A single tryptophan sits near the end of NirD, the small subunit of nitrite reductase from Gammaproteobacteria, in a strand surrounded by glutamines and prolines. That surface was the target site for a nanobody design run.

The target sequence: MSQLAYALENQPEIQQQPVLLCQQQDLVPYSGVAARFAEHAIALFYLPGKEVELYGVSHIDPASGAPVMAHGLLGESKGAFYIAAPLHKQQYQLSDGQCLSDSTLKLQVFNVQLQHGQVWLLPPME

The starting nanobody: QVQLQESGGGSVQAGGSLRLSCVASGSGFTVIYMDWYRQAPGKQRELVAGINNNGGIKYGDFVKGRFTISRDNAKNTVYLQMDSLKPEDTAVYYCAARVLTDDISLEKYWGHGTQVTVSS

Predicted structure:
């Protein structure tokens, strides 16, 4: 097998490019920061030292329709993180957006990554 | 370059269990998503399960609680625990990884596949 044929067989599939949201220094440890991309308002939660250091969810609380989630109260139970909405205290798991008290409510989750001091928005899971 | 190696495939009777593993190796990247796909002869490849590095998980509709995906980020390894196996689960199972490179390119890689055969 020629070197060129081998190289062509092993090429990765290039995916939709990441989008820069903000710098790491814009984040506040263990607190929410709101960022915008197009029509989305995204609440970012930076958890340095934890196994997962960055979560992104919609800033819009699906229970109230209000853009408040970055102001929510962060909690942890058995290594899982959740955010309590400010007004009615609905709790949403940061990993999948599921409301802990109401199975009909789900907070949109965004795929975000901290790399080289920058916060990137990635395309959704397939 | 990223290399993916599946293991844990084999033959099992209906109702049995298998645990698939896939390890990602290489340097200069962060593994963001790890997914399992399957393809039976004459059928299209379909998503079985996916997991991201933030705890997000997705399953194909046919899984119906029978399979469980998990990952060990320290080992760059994803697992698929398959319980209550049925003959229709017979397929080649492929690992896929989407990685973020140091120069901020999101790239997808595929493993070679591992055969799972479920006998009635």
């Amino acid at each position: 097998m020629s070197q060129l044929a081998y190289a062509l067989e092993n090429q990765p599939e290039i995916q939709q490019q990441p989008v820069l949201l903000c710098q790491q220094q814009d984040l506040v440890p263990y607190s929410g920061v709101a960022a915008r991309f197009a029509e989305h308002a995204i609440a970012l939660f930076y958890l340095p030292g934890k196994e997962v250091e960055l979560y992104g969810v919609s800033h819009i609380d699906p229970a109230s329709g209000a853009p408040v989630m970055a102001h929510g109260l962060l909690g942890e139970s058995k290594g899982a993180f959740y955010i309590a909405a400010p007004l009615h205290k609905q709790q949403y798991q940061l990993s999948d957006g599921q409301c802990l008290s109401d199975s009909t409510l789900k907070l949109q989750v965004f795929n975000v990554q901290l790399q080289h001091g920058q916060v990137w928005l990635l395309p959704p899971m397939e | 370059q990223v290399q993916l190696q599946e293991s844990g495939g084999g033959s099992v009777q209906a109702g049995g269990s298998l645990r698939l593993s896939c390890v990602a190796s290489g340097s200069g990247f962060t593994v963001i998503y790890m997914d399992w796909y399957r393809q039976a002869p004459g059928k299209q490849r379909e998503l079985v399960a996916g997991i991201n590095n933030n705890g997000g998980i997705k399953y194909g509709d046919f899984v119906k609680g029978r399979f469980t995906i998990s990952r060990d980020n320290a080992k760059n390894t994803v697992y698929l625990q398959m319980d209550s196996l049925k003959p229709e689960d017979t397929a080649v199972y492929y690992c896929a990884a989407r990685v973020l490179t140091d120069d901020i390119s999101l790239e997808k890689y595929w493993g070679h596949g591992t055969q799972v055969t479920v006998s009635s």

Every structure and outcome here was computed, with a prediction standing in for any assay. Residues are numbered sequentially along each chain, not by an antibody scheme, and all mutations were in the binder.

In the starting model, the binder's CDR3 loop covered target W120 and paired its backbone with target E13 and Q15. CDR1 and CDR2 met the target stretch from N111 to Q115. This design was the first lead.

## Candidate 1: S105G/Y109K

In CDR3, S105 grazed target I14 and Q17, while Y109 rested on target P12. Introducing S105G/Y109K sharply decreased predicted affinity. Neither new residue held a steady contact. Aromatic rings stack well on proline, so losing the tyrosine may have hurt, though glycine could also have loosened the loop.

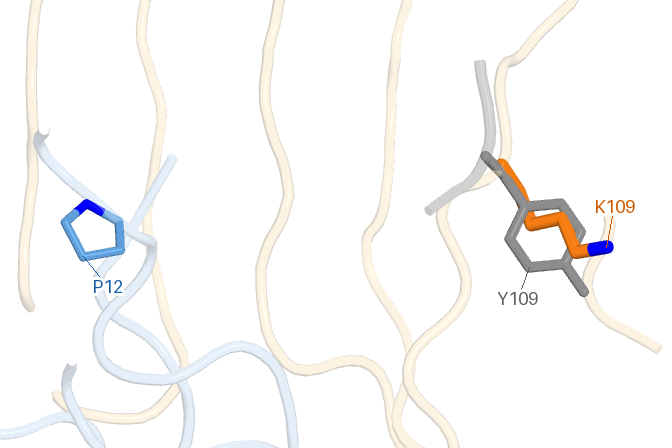
Y109K beside target P12, with the old side chain gray, the new one orange and the target blue. Here and below, any dashes link polar atoms that lie close in one sampled model; only those that persist from model to model count as bonds in the text.

## Candidate 2: R98Y/L106I

CDR3's R98 touched target Q15 and E126 and hydrogen-bonded to the P124 backbone, while L106 lay against target Q15, P18 and P123. The R98Y/L106I mutant looked like a big step backward in the prediction. It could not be docked reliably, perhaps because a rigid ring fitted poorly at position 98.

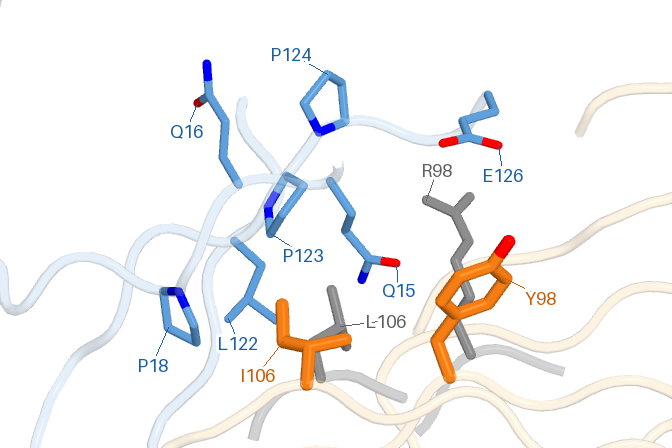
R98Y/L106I near target Q15, P18, P123, P124 and E126.

## Candidate 3: L100Y/K108T/Y109D

Within CDR3, L100 contacted target Q113 and Q115, K108 formed a salt bridge with target E126, and Y109 covered target P12. The computed call on L100Y/K108T/Y109D was strongly unfavorable. No trustworthy binding arrangement emerged. Crowding at 100 and the missing ring at 109 were both plausible causes.

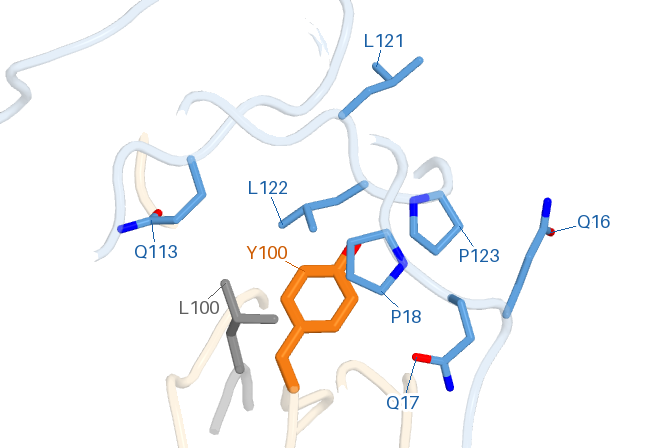
L100Y laid onto the earlier design's pose, near target P18, Q113 and L122.

## Candidate 4: I32V/N52T/L106V

CDR1's I32 touched target Q113 and L122, CDR2's N52 bonded to target N111 and touched M125, and CDR3's L106 met target Q15, P18 and P123. Introducing I32V/N52T/L106V increased predicted affinity, making this the current lead.

Both valines kept their predecessors' contacts. T52 stayed on target M125, while binder Y33 took over the hydrogen bond to N111. Compact, branched side chains apparently sufficed, though no single mutation could be credited.

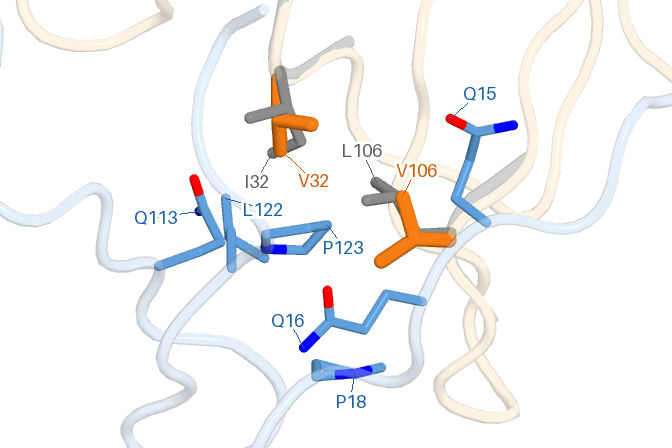
I32V and L106V among target Q15, P18, Q113, L122 and P123.

## Candidate 5: T30Y/D102Q

T30 in CDR1 hydrogen-bonded to target Q115, and D102 in CDR3 to target H116. Honestly, the modelled T30Y/D102Q mutant looked much worse. Y30 leaned on Q115 without the bond, Q102 made only glancing contact, and binder V32 lost target Q113. The bulky ring may have displaced CDR1.

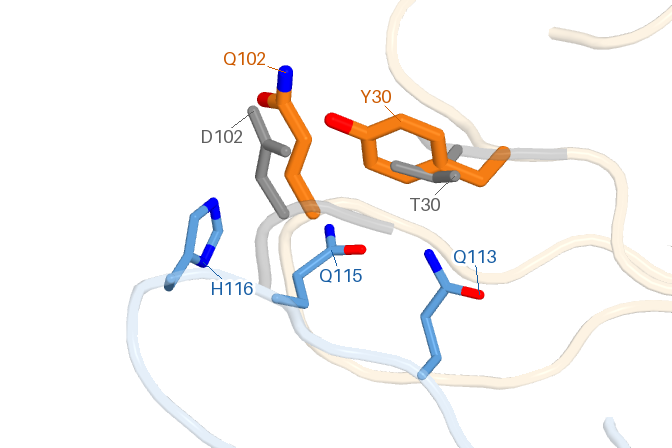
T30Y/D102Q beside target Q113, Q115 and H116.

## Candidate 6: Y33A/G56N

CDR1's Y33 touched target L122 and hydrogen-bonded to N111 and the P123 backbone, whereas CDR2's G56 only brushed target S95. The predicted verdict on Y33A/G56N was favorable, and it became the current lead.

A33 had no steady contact, but N56 bonded to the target's S95 backbone, and binder N53 and N54 both gained bonds to N111. Removing the ring may have let these asparagines settle in, although its effect was not tested alone.

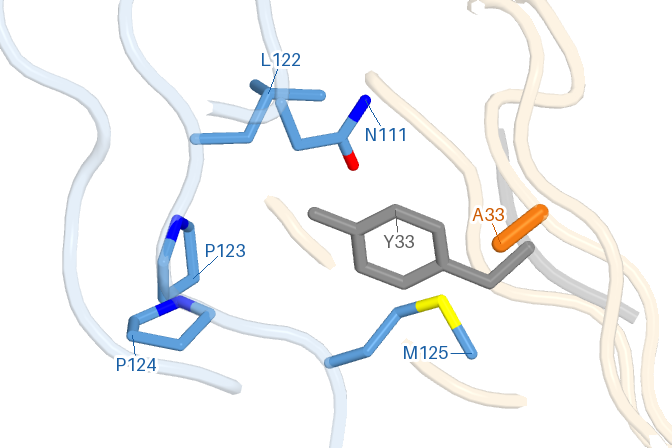
Y33A near target N111, L122, P123 and M125.

## Candidate 7: D35S/G55A

D35 in CDR1 skimmed target M125, and G55 in CDR2 skimmed target V52 and S95. Introducing D35S/G55A raised predicted affinity, and both mutations joined the current lead.

Neither new residue gained contacts, but binder R98 bonded to target Q15 and K108 regained its salt bridge with target E126. D35 had sat near E126 in the starting model, so relief of charge repulsion was a reasonable explanation.

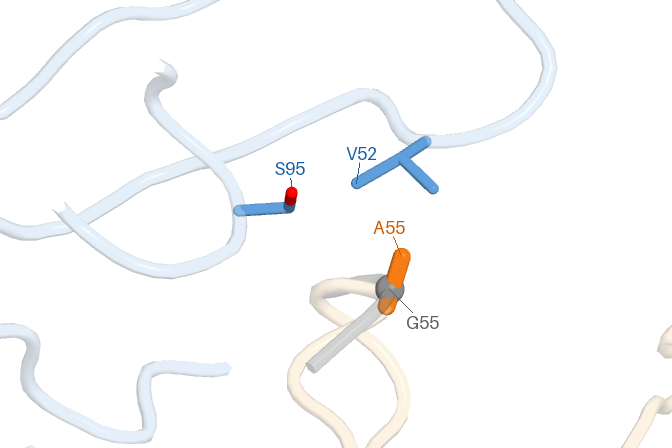
G55A beside target V52 and S95.

## Candidate 8: G50P/Y109E

CDR2's G50 scarcely reached target M125, and CDR3's Y109 still lay on target P12. In the model, G50P/Y109E looked like a major setback. The binder shifted, E109 left P12, and CDR2 lost bonds to target N111 and S95. Proline may have distorted CDR2, compounding the loss of the ring.

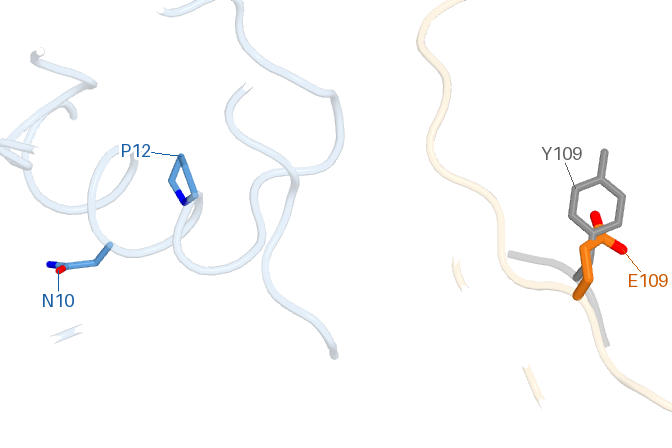
Y109E near target N10 and P12.

## Candidate 9: T30W/L100F

T30 bonded to target Q115, while L100 nestled among target Q113, Q115, W120 and L122. T30W/L100F was evaluated, and the prediction was strongly unfavorable. W30 kept the bond and added target H116, but F100 traded Q113 and L122 for P18. CDR2 lost bonds to target N111 and V112, suggesting that the larger rings disturbed its seating.

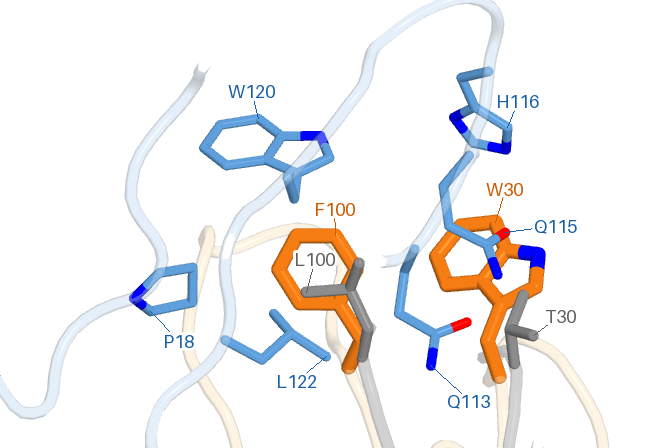
T30W/L100F among target P18, Q115, H116 and W120.

## Candidate 10: I51Y/A55V

These CDR2 residues were peripheral, with I51 grazing target M125 and A55 grazing target V52 and S95. Introducing I51Y/A55V greatly reduced expected affinity. Y51 gained nothing, while V55 pressed against target V52, Y55 and S95. Binder residues 52 to 54 all lost interactions with target N111, so the added bulk probably pushed the loop out of place.

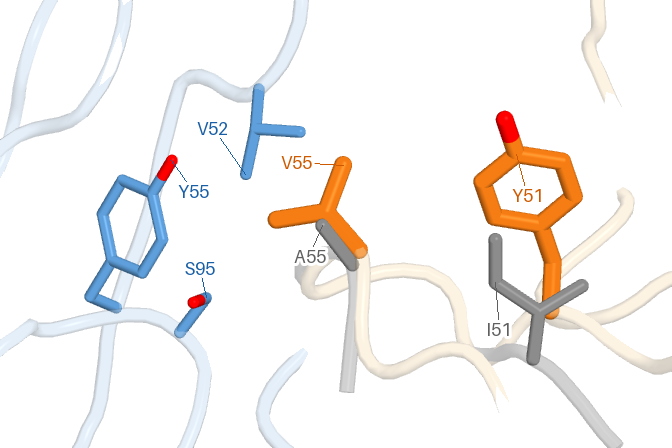
I51Y/A55V with target V52, Y55 and S95.

## Candidate 11: A33Y/R98Y/K108T

A33 lay at the edge of target M125, R98 bonded to target Q15 and the P123 and P124 backbone, and K108 paired with target E126. Computationally, A33Y/R98Y/K108T looked like a long step backward. The model found no dependable placement. Two tyrosines may have overcrowded the target's tail, but there were no contacts to confirm it.

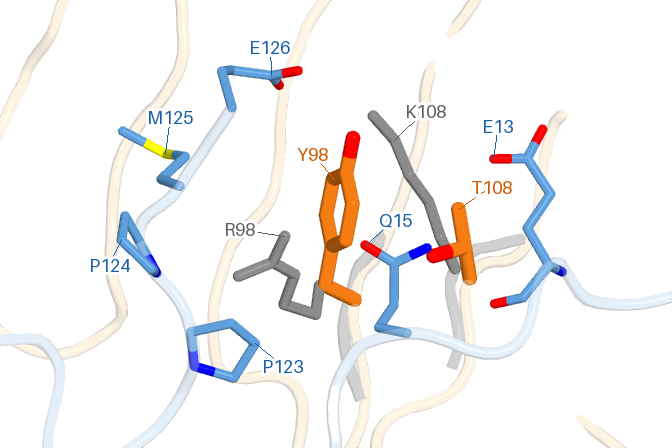
R98Y/K108T laid onto the earlier design's pose, near target Q15, P124 and E126.

## Candidate 12: R98N/D102Q

R98 linked target Q15 to the target's tail, while D102 now only brushed target Q115 and H116. The computed call on R98N/D102Q was neutral, so the current lead stayed. N98 lost the arginine's bonds and binder K108 lost its salt bridge, but Q102 bonded to H116 and K108 to the target's M125 backbone. Gains may have offset losses, and arginine appeared replaceable.

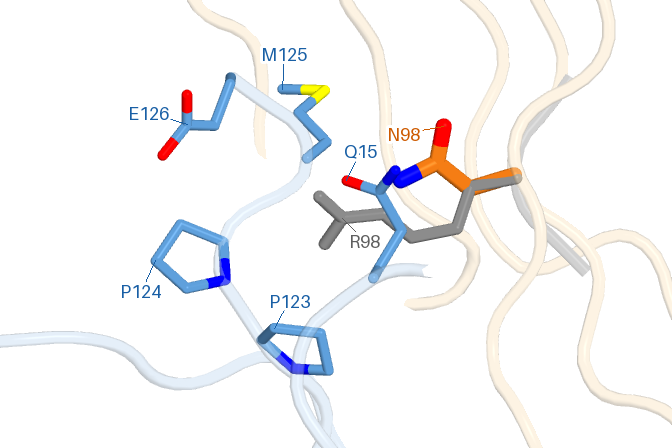
R98N near target Q15, P123, P124 and M125.

## Candidate 13: L100N/D102S

L100 occupied the patch beside target W120 and L122, with D102 at the fringe near target H116. Introducing L100N/D102S cut predicted affinity steeply and left the binder without a reliable position. Asparagine is about leucine's size but polar, which suggested that this patch needed a hydrophobic partner.

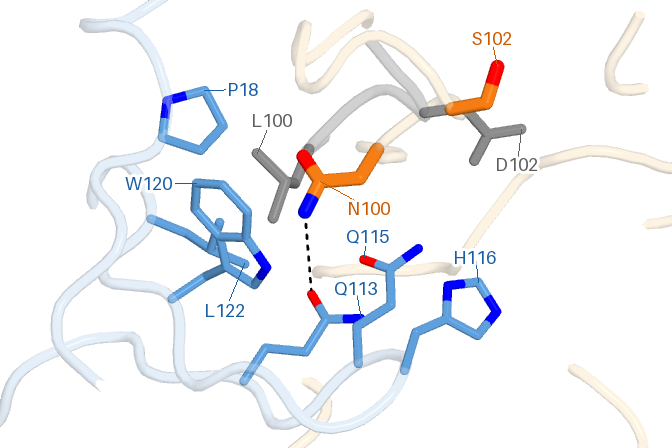
L100N/D102S among target Q113, Q115, H116, W120 and L122.

## Candidate 14: D102E/I104V

In CDR3, D102 hovered by target Q115 and H116, and I104 touched target P18 and W120. Honestly, D102E/I104V looked like a wash in the prediction, and it was not kept. The longer E102 bonded to H116, the shorter V104 retained only W120, and binder K108 lost its salt bridge. These changes may have cancelled out.

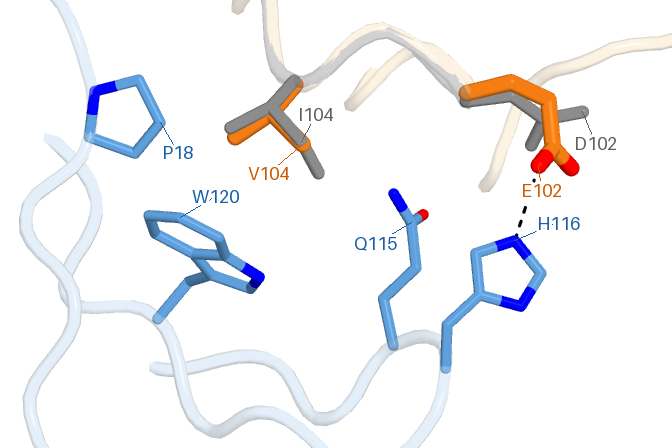
D102E/I104V with target P18, Q115, H116 and W120.

## Candidate 15: A55Y/L100F/Y109N

A55 sat lightly by target V52 and S95, L100 against target W120 and its neighbors, and Y109 on target P12. The modelled verdict on A55Y/L100F/Y109N was unfavorable. Binder Y55 bonded to target E51 and F100 added target P18, but N109 lost P12. The binder shifted and gave up bonds to target Q115 and N111, which probably outweighed the new contacts.

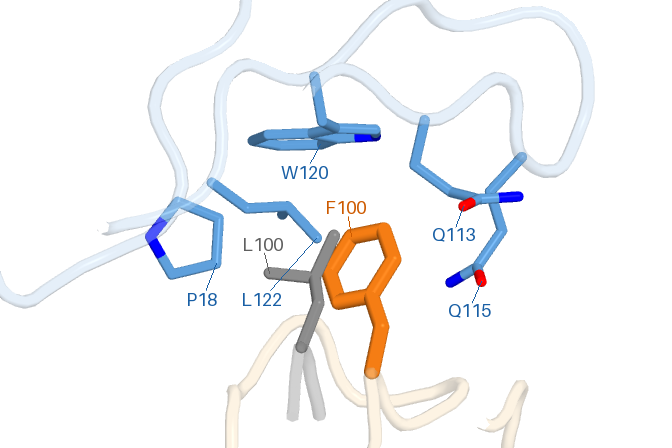
L100F among target P18, Q113, Q115, W120 and L122.

## Candidate 16: L100G/D102Q/E107R

Along CDR3, L100 filled the patch at target W120, D102 grazed target H116, and E107 lay against target P12 and I14. Introducing L100G/D102Q/E107R drastically lowered predicted affinity. No credible complex formed in the model. Removing the leucine side chain was a likely cause, though the charge reversal at 107 could have contributed.

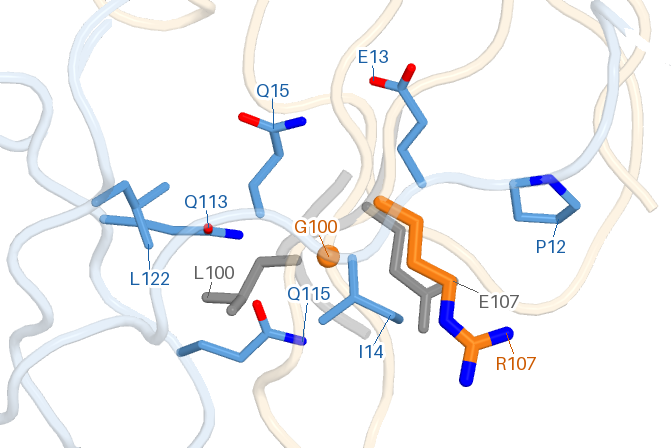
L100G and E107R near target P12, I14, Q113, Q115 and L122.

## Candidate 17: S35D/V106Y

CDR1's S35 had no lasting contact, while CDR3's V106 touched target Q15, P18 and P123. The S35D/V106Y mutant looked like a step backward in the model. Y106 kept those contacts and added target L122, and D35 made none, but CDR2 lost bonds to target N111 and V112. Extra bulk, renewed repulsion from target E126, or both could have been responsible.

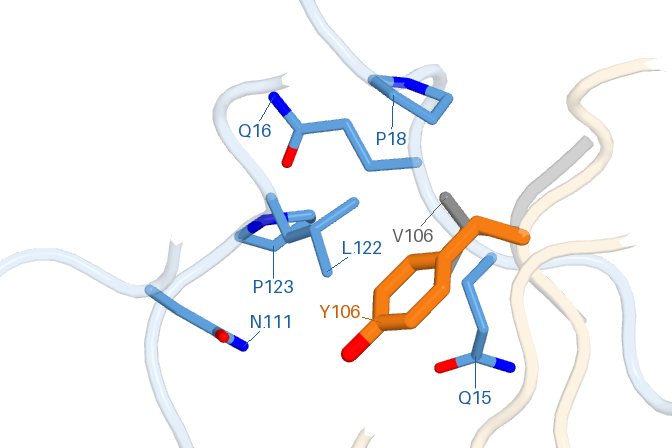
V106Y beside target Q15, P18, L122 and P123.

## What the predictions favored

The best design was candidate 7, carrying I32V/Y33A/D35S/N52T/G55A/G56N/L106V. It was predicted to bind far better than the start, with a confidently modelled interface.

Its sequence: QVQLQESGGGSVQAGGSLRLSCVASGSGFTVVAMSWYRQAPGKQRELVAGITNNANIKYGDFVKGRFTISRDNAKNTVYLQMDSLKPEDTAVYYCAARVLTDDISVEKYWGHGTQVTVSS

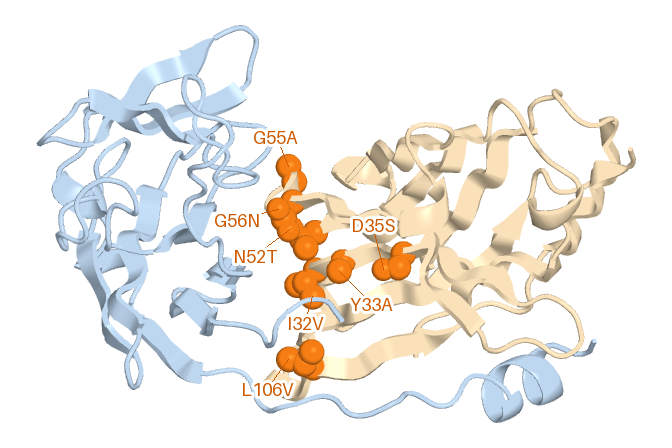
The final complex, with the target pale blue, the binder pale orange and side chains changed from the start as orange spheres.

The predictions favored moderate aliphatic side chains on the target's P18, W120, L122 and P123, supplied by binder V32, L100, I104 and V106. Backbone bonds from binder 106 and 108 held target Q15 and E13, and Y109 covered target P12. Every candidate replacing L100 or Y109 fared worse, though always alongside other mutations.

The polar side favored compact hydrogen-bonding residues: binder T30 for target Q115, N53 and N54 for target N111 and the nearby backbone, and N56 for target S95. Binder R98 and K108 engaged the target's tail, although neutral candidates did without the arginine or the salt bridge.

Overall, the models favored keeping binder positions 33 and 55 small and position 35 uncharged, and avoiding proline at 50 and aromatic rings at 30, 51, 98, 100 and 106. Larger side chains often gained local contacts while CDR2 lost its hold on target N111.